# An antibody against the helical face of a KTSC domain

The surface this antibody Fv covers is a mixed one: a helical stretch bearing tyrosines and leucines, a short proline-containing loop, and a polar patch near the N-terminus. It belongs to a KTSC domain-containing protein from Eubacteriales. Every structure and binding effect here is computed, and none is measured.

Target sequence: MNRQPVNSEKIKSVGYDIDARILEVELSSDLVYQYTDVPDLVYQGLLYSPVKDNYYESMFENGPYKRIRIQ

Starting heavy chain (HC) and light chain (LC) variable domains: VH: EVQLVESGGGVVQPGRSLRLSCAASGFTFSDHIMHWVRQAPGKGPEWVAVIMPDLGLSHSADSVKGRFTISRDNSFNTLYLQMNSLGPEDTAVYYCARQPLPDRNPDDDETSDFWGQGTLVTVSS VL: QSVLTQPPSVSGAPGQRVTISCTGSSSNIGAGGAVHWYQQLPGRAPKLLIFDNKRRPSGVPDRFSGSKSGTSASLAITGLQTEDEAYYYCQSEDKSLKAYVFGGGTKVTVL

Predicted complex (target, then binder):
Amino acid sequence: MNRQPVNSEKIKSVGYDIDARILEVELSSDLVYQYTDVPDLVYQGLLYSPVKDNYYESMFENGPYKRIRIQ
Amino acid sequence: EVQLVESGGGVVQPGRSLRLSCAASGFTFSDHIMHWVRQAPGKGPEWVAVIMPDLGLSHSADSVKGRFTISRDNSFNTLYLQMNSLGPEDTAVYYCARQPLPDRNPDDDETSDFWGQGTLVTVSS
Amino acid sequence: QSVLTQPPSVSGAPGQRVTISCTGSSSNIGAGGAVHWYQQLPGRAPKLLIFDNKRRPSGVPDRFSGSKSGTSASLAITGLQTEDEAYYYCQSEDKSLKAYVFGGGTKVTVL
């Protein structure tokens, strides 16, 4: 999946497949996760939040979306 | 039409509390990131707090952390700011604002910002 | 003191071009933080003028344009009109402060 860099200490880059509703997150630790059934509005919230690390922690690390480690 | 109407401002003594409300209409309120932004007389805007859609996840500026709490009630399309331990430095016009979203279609009304008219809070002895 | 630095004022005659600088740091604009510009008319709330560095919302004339380079951004107004007399604010995100940050504002005066 193509990813774009983001302004964050925890997150290196993010990508989103709008048709599959899959969010892909590359962390600064180089771990890569995919999250399923992620609405486009939630992805947009991560991309443009001024507090991306807090958003990611709440919505994805501690949130309702299923996670798959792919790297 | 999109409308944001703030209320609850007034003159209060230092150390007191106020609760601001922002009534939203004309858009799907529950889908939007919402902010409180304040502007002291003669100064530029200062961001106060943000609240995310649905789960109510929020974050506040360090200058108000622990004193101010942003919240929302999606059933009544209303945004709130609970302001405790007010000081003179909190004197400002407080705006309710809808965040512009990343624009997949720049002509879409759902991607534009919107600000209310503001409500004045004066903290004075 | 504002996190983003703007000149306090600029001026121009009708029809001229003016530019407003917005200087940030490596924790905001320099880290890839998007820059937004707001116009504030006297007695009014700020209104978004430029979104995501250079994009114009519907209804904003093409004589307003934005750019970003390094740790700085710039707003240009060409064909200056009397209705453009206002305060202009830049805004970005700062990853160290975990906050939206604004410039202190620039008053544009139309001579």

Numbering is sequential along each chain. Each candidate is built from, and compared with, the best design so far, which we call the reference.

## The LC edge and HC CDR2

The first candidate changes LC glycine 33 to serine and LC lysine 95 to aspartate, and its predicted recognition of the target equals that of the starting design. Position 33 loses a faint contact with target Asn7, and Asp95 only grazes that residue where lysine lay against it. This edge seems tolerant here, even of a charge reversal. Neither mutation is kept.

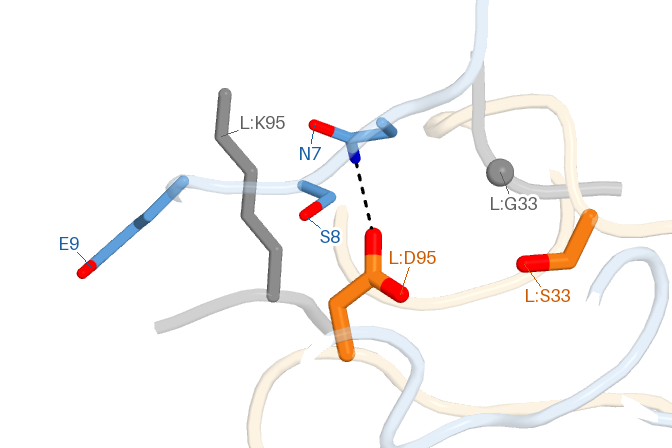
LC lysine 95 to aspartate and glycine 33 to serine near target Asn7, Ser8 and Glu9, with old side chains gray, new ones orange and target residues blue. These views use one predicted model apiece and draw its polar contacts as dashes; the text goes by what most predictions agree on, which may be fewer bonds.

Upon changing HC leucine 57 to glycine, the complex is predicted to form more readily. The leucine's contacts with target Ser58 and Met59 disappear, but HC Ile33 now meets target Gly45 and HC His59 meets target Asn54. Removing the bulk may let neighboring residues settle closer. This becomes the reference.

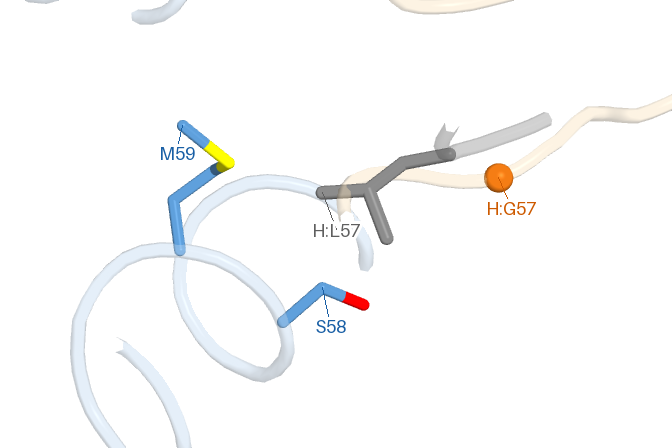
HC leucine 57 to glycine, with target Ser58 and Met59.

The variant with HC proline 53 to glycine and LC serine 27 to alanine shows improved predicted binding. Gly53 brushes target Leu41, where proline had no lasting contact, and position 27 stays marginally in touch with target Asn7. A more flexible CDR2 might help, but the contacts explain little and the mutations cannot be separated. Both carry forward.

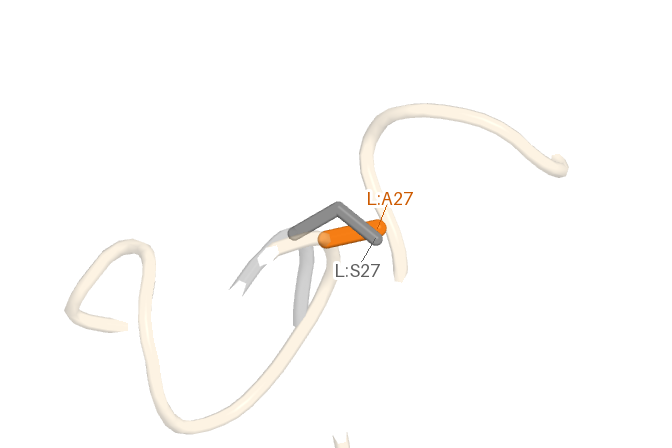
LC serine 27 to alanine, with no target residue close enough to draw.

## Beside target Pro50 and Met59

In LC CDR3, alanine 99 to asparagine probably makes a worse binder, by the prediction. Both side chains only skim target Pro50, so the contacts do not account for the loss. The reference stands.

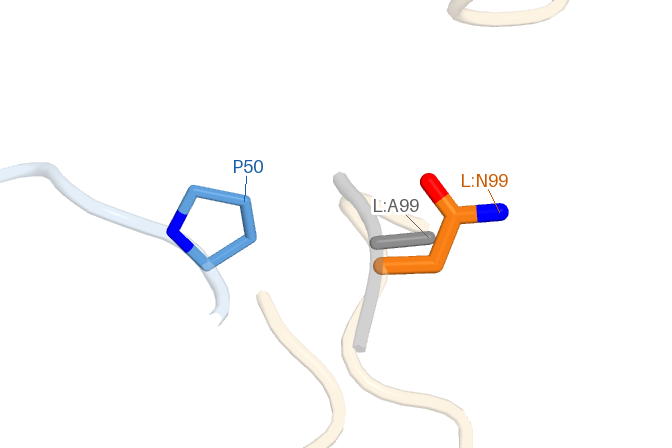
LC alanine 99 to asparagine, beside target Pro50.

With HC leucine 55 to valine and LC alanine 99 to glutamate, predicted recognition matches the reference. Valine preserves the leucine's hydrophobic contact with target Met59, and glutamate remains at the fringe of target Pro50. That glutamate is tolerated in this pair argues against a simple size or polarity limit at LC 99. Neither is adopted.

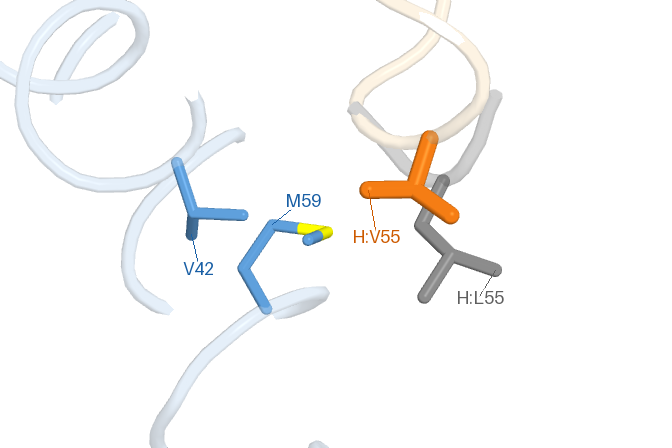
HC leucine 55 to valine, with target Val42 and Met59.

When HC leucine 55 goes to glycine, the modelled complex forms far less readily. The contact with target Met59 vanishes, and nothing replaces it. Taken with the valine result, this suggests that position 55 needs a nonpolar side chain, though not necessarily a long one. Leucine stays.

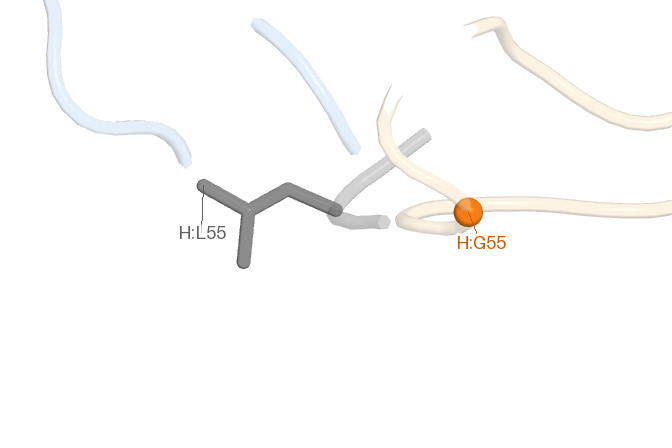
HC leucine 55 to glycine, with the old binder laid onto the new pose and no target residue close enough to draw.

## HC CDR3 along the helix

The HC aspartate 103 to isoleucine variant shows essentially unchanged predicted binding. Aspartate makes only a glancing contact with target Gln4, and isoleucine makes no stable one, while LC Asn28 gains a backbone hydrogen bond to target Asn7. In this reference, position 103 appears to have little to lose. The mutation is set aside.

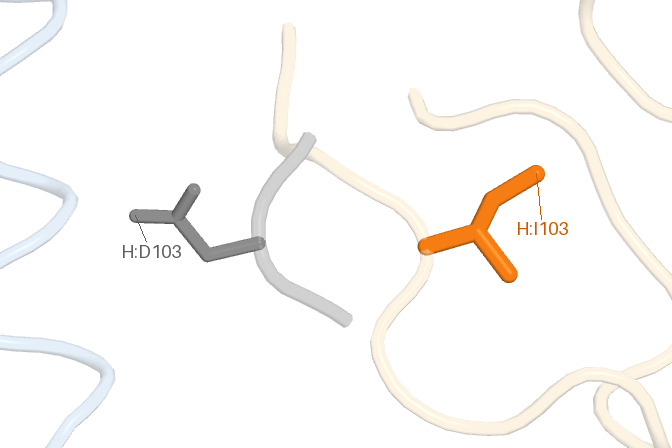
HC aspartate 103 to isoleucine, with the old binder laid onto the new pose and no target residue near enough to show.

Earlier in the same loop, HC proline 100 to arginine gives what is probably a better binder in the model. A faint contact with target Tyr48 becomes a backbone hydrogen bond. HC Pro102 extends its contacts to target Tyr43 and Leu47, and HC Asp31 gains a backbone hydrogen bond to target Gln44. Meanwhile HC Leu101 leaves target Gln44, and LC Tyr100 leaves target Pro50.

Proline restricts the backbone and has no amide hydrogen to donate, so the gain plausibly comes from reseating the loop more than from arginine's charge. This is the new reference.

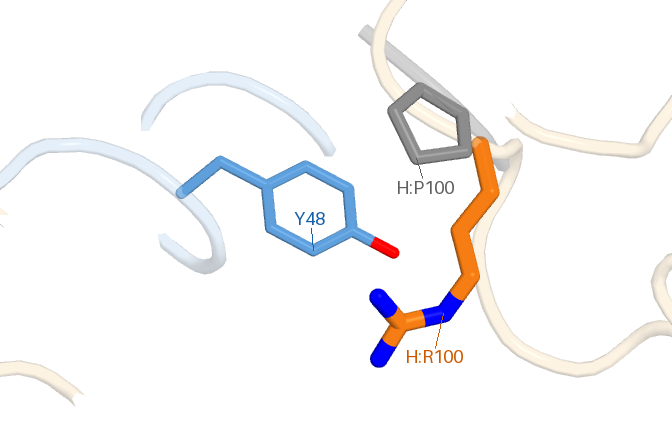
HC proline 100 to arginine, with target Tyr48.

In the candidate carrying HC glutamine 99 to tryptophan and LC lysine 98 to tryptophan, predicted recognition is much poorer. HC Trp99 hardly reaches target Tyr48, which glutamine rested against, while LC Trp98 keeps the contact with target Val51. HC Pro102 loses target Tyr43 and Gln44, and HC Asp103 loses a hydrogen bond to target Gln4, despite new contacts from HC Leu101 and LC Tyr100. The added bulk may displace HC CDR3, though either tryptophan could be responsible. Both are dropped.

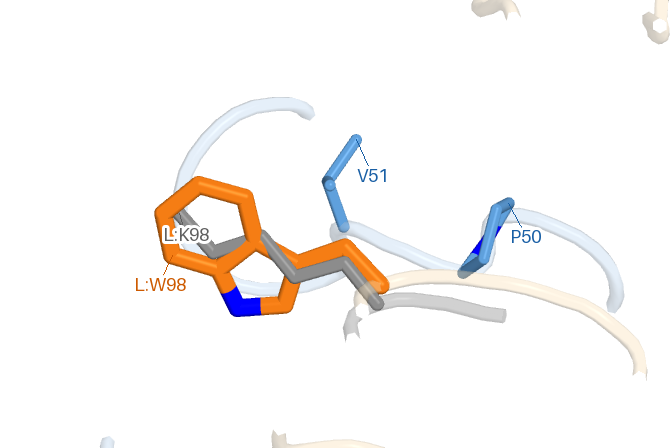
LC lysine 98 to tryptophan, with target Pro50 and Val51.

## Across the HC and LC footprint

Upon changing HC methionine 52 to leucine and LC glycine 32 to asparagine, the complex is expected to form more readily. Methionine touched target Ser49, whereas the branched leucine also reaches Gly45 and Tyr55. LC Asn32 meets target Pro5, where glycine had no persistent contact. Either could supply the gain, and both enter the reference.

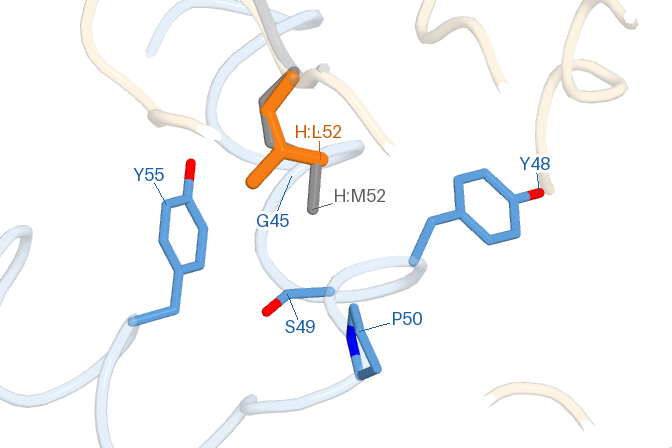
HC methionine 52 to leucine, among target Gly45, Tyr48, Ser49, Pro50 and Tyr55.

The variant with HC glutamine 99 to histidine and LC alanine 31 to glycine shows no real change in predicted binding. Histidine, much smaller than tryptophan, keeps glutamine's contact with target Tyr48. LC 31 stays at the margin of target Val6 and Asn7, and LC Lys95 adds a contact with target Ser8. The reference is retained.

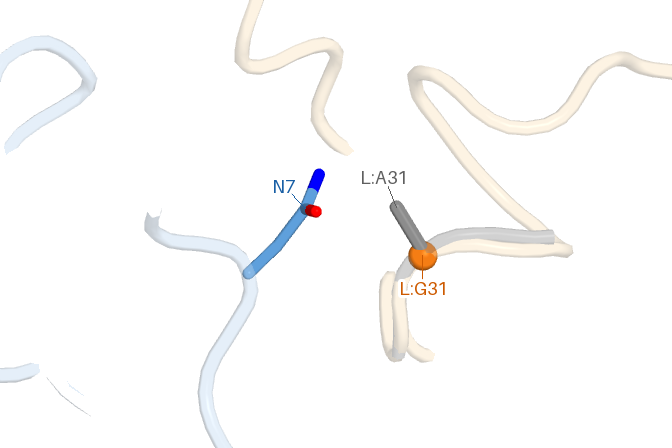
LC alanine 31 to glycine, near target Asn7.

Pairing HC aspartate 103 to leucine with LC tyrosine 100 to valine probably yields a much worse binder, according to the model. In this reference, Asp103 hydrogen-bonds to target Gln4 and Tyr43, and LC Tyr100 to the backbone of target Tyr48. Neither nonpolar replacement can make those bonds: leucine loses contact, and valine just grazes target Pro50.

Also gone are the bond from HC Arg100 to target Tyr48, the contact of HC His59 with target Pro50, and a salt bridge from LC Lys95 to target Glu9. Asp103 is more engaged than when isoleucine was tolerated, but its share of the loss is unknown. The pair is discarded.

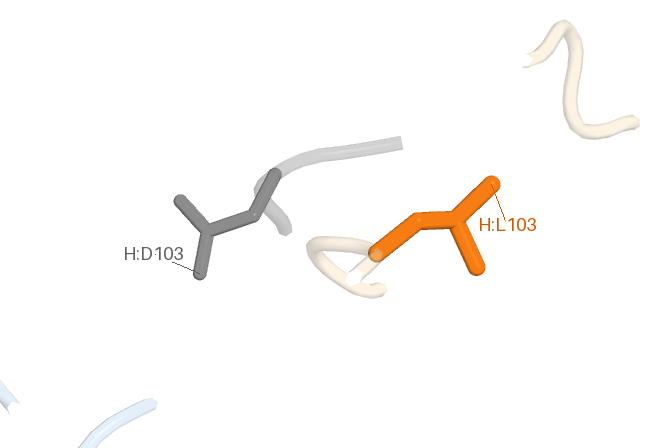
HC aspartate 103 to leucine, with the old binder laid onto the new pose and no target residue within drawing range.

With HC leucine 52 to phenylalanine and LC lysine 95 to arginine, predicted recognition is level with the reference. Phenylalanine covers the same target Gly45, Ser49 and Tyr55. Arginine stays against target Asn7 and Glu9 but lacks the salt bridge, and LC Tyr100 gains a contact with target Pro50 as HC Val50 loses one. Position 52 seems to have room for a ring. Neither mutation is kept.

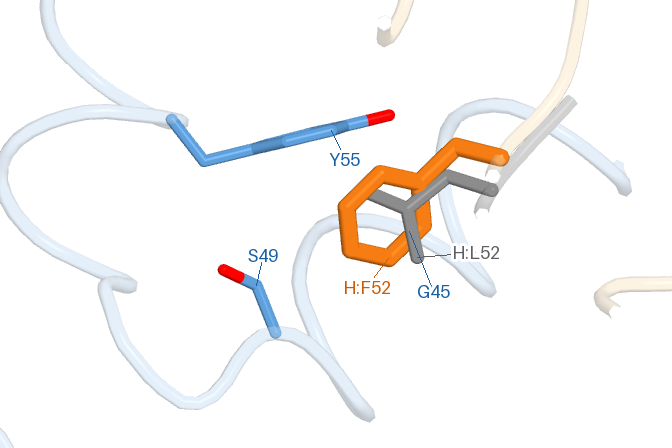
HC leucine 52 to phenylalanine, with target Gly45, Ser49 and Tyr55.

## Around target Gln44 and Tyr48

When HC isoleucine 33 becomes valine, the modelled complex forms about as readily. Isoleucine lies against target Gln44 and Tyr48, and the shorter valine holds only Tyr48, which appears sufficient. Isoleucine remains.

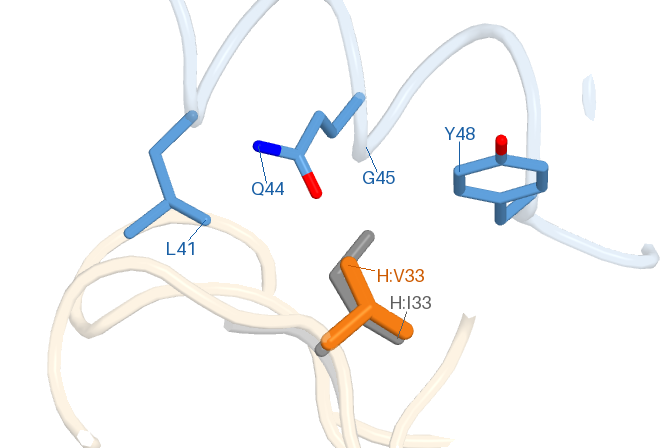
HC isoleucine 33 to valine, with target Leu41, Gln44, Gly45 and Tyr48.

The HC proline 102 to leucine variant shows reduced predicted binding. Leucine still touches target Tyr43, Leu47 and Tyr48, and a backbone hydrogen bond replaces the close fit against Gln44. HC Leu101 gains target Gln44 and HC Arg104 forms a salt bridge with target Asp40, but HC Asp103 loses its bond to target Gln4. Proline's rigid ring may hold this part of the loop in a useful shape, and it stays.

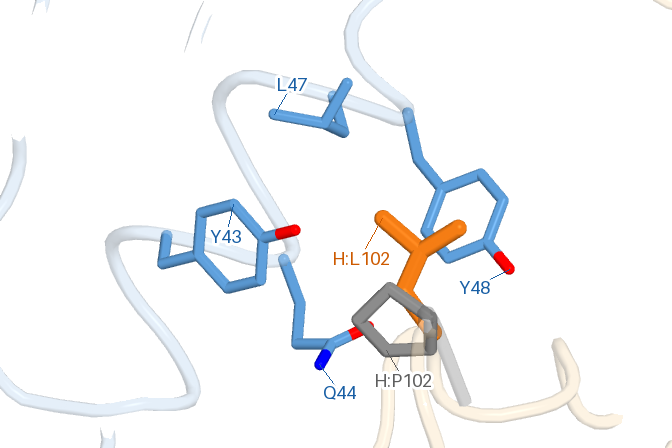
HC proline 102 to leucine, with target Tyr43, Gln44, Leu47 and Tyr48.

Back in CDR1, HC isoleucine 33 to threonine is predicted to be a worse binder. The residue leaves target Gln44 and Tyr48 for a slight contact with Tyr55, and the pose shifts. HC Val50 and His59 lose target Pro50 and HC Arg100 loses its bond to target Tyr48, although HC Asp31, His35 and His59 find new contacts. Threonine is about the size of valine, so its hydroxyl is the likely problem. It is not adopted.

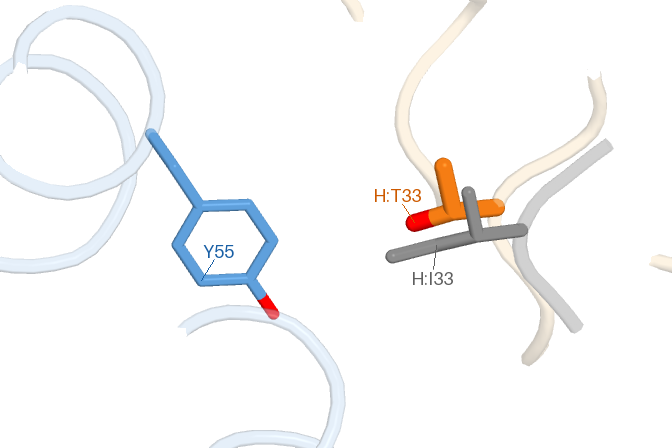
HC isoleucine 33 to threonine, with target Tyr55 and the old binder laid onto the new pose.

In the HC isoleucine 33 to arginine variant, predicted recognition is far poorer. The model cannot place this antibody reliably, so there are no new contacts to interpret. A long, charged side chain presumably fits badly where isoleucine meets target Gln44 and Tyr48. The reference stands.

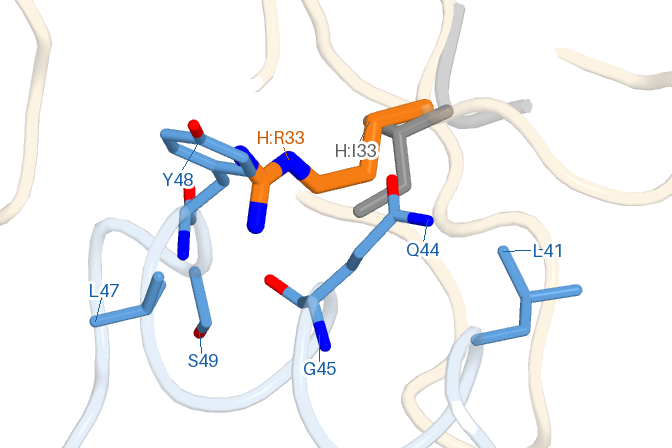
HC isoleucine 33 to arginine, laid onto the earlier design's pose, with target Leu41, Gln44, Gly45, Leu47, Tyr48 and Ser49.

## LC CDR3 and the N-terminal loop

Upon changing LC aspartate 94 to glutamate, the complex is predicted to form less readily. Both residues only brush target Asn7, but LC Glu93 loses its backbone hydrogen bond to that residue and LC Lys95 its salt bridge with target Glu9. New contacts from LC Ala31, LC Asn32 and HC Arg104 evidently do not compensate. The longer side chain may unsettle its loop, and aspartate is kept.

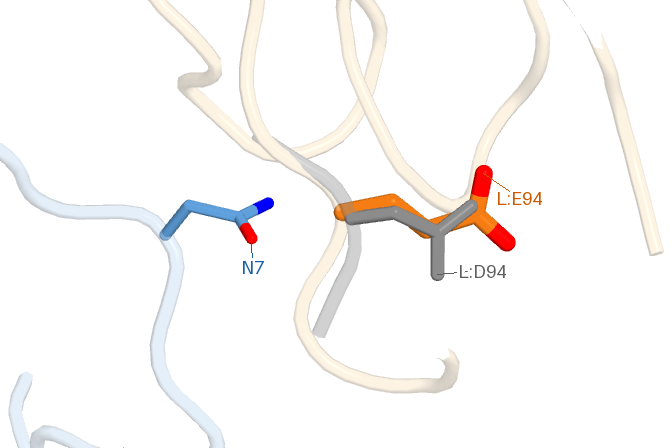
LC aspartate 94 to glutamate, near target Asn7.

## What this surface asks of a binder

The best design combines HC methionine 52 to leucine, proline 53 to glycine, leucine 57 to glycine and proline 100 to arginine with LC serine 27 to alanine and glycine 32 to asparagine. It is predicted to bind far better than the starting design, with a confidently modelled interface.

Final sequences: VH: EVQLVESGGGVVQPGRSLRLSCAASGFTFSDHIMHWVRQAPGKGPEWVAVILGDLGGSHSADSVKGRFTISRDNSFNTLYLQMNSLGPEDTAVYYCARQRLPDRNPDDDETSDFWGQGTLVTVSS VL: QSVLTQPPSVSGAPGQRVTISCTGSSANIGANGAVHWYQQLPGRAPKLLIFDNKRRPSGVPDRFSGSKSGTSASLAITGLQTEDEAYYYCQSEDKSLKAYVFGGGTKVTVL

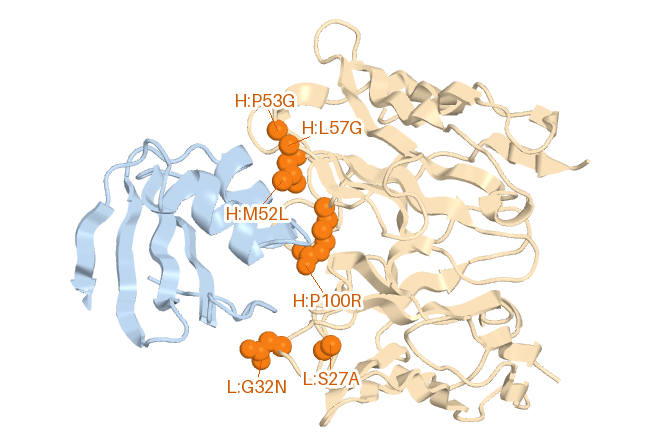
The final complex, with the target pale blue, the binder pale orange and side chains that differ from the start shown as orange spheres.

The predictions favor a binder centered on target Tyr48. HC 33 suits a compact nonpolar residue such as isoleucine or valine, HC 99 a medium-sized one such as glutamine or histidine, and HC 102 proline. At HC 100, they prefer arginine, with its backbone hydrogen bond, to proline. In CDR2, they favor leucine or phenylalanine at HC 52, leucine or valine at HC 55, and glycine over leucine at HC 57.

Around that center, the favored design keeps hydrogen-bonding side chains at HC 103 and LC 100. LC Glu93 and Lys95 pair with target Lys52 and Glu9, although LC 95 appears forgiving. The predictions argue against threonine or arginine at HC 33, glycine at HC 55, leucine at HC 102, glutamate at LC 94 and asparagine at LC 99. They also disfavor tryptophans together at HC 99 and LC 98, and nonpolar replacements together at HC 103 and LC 100.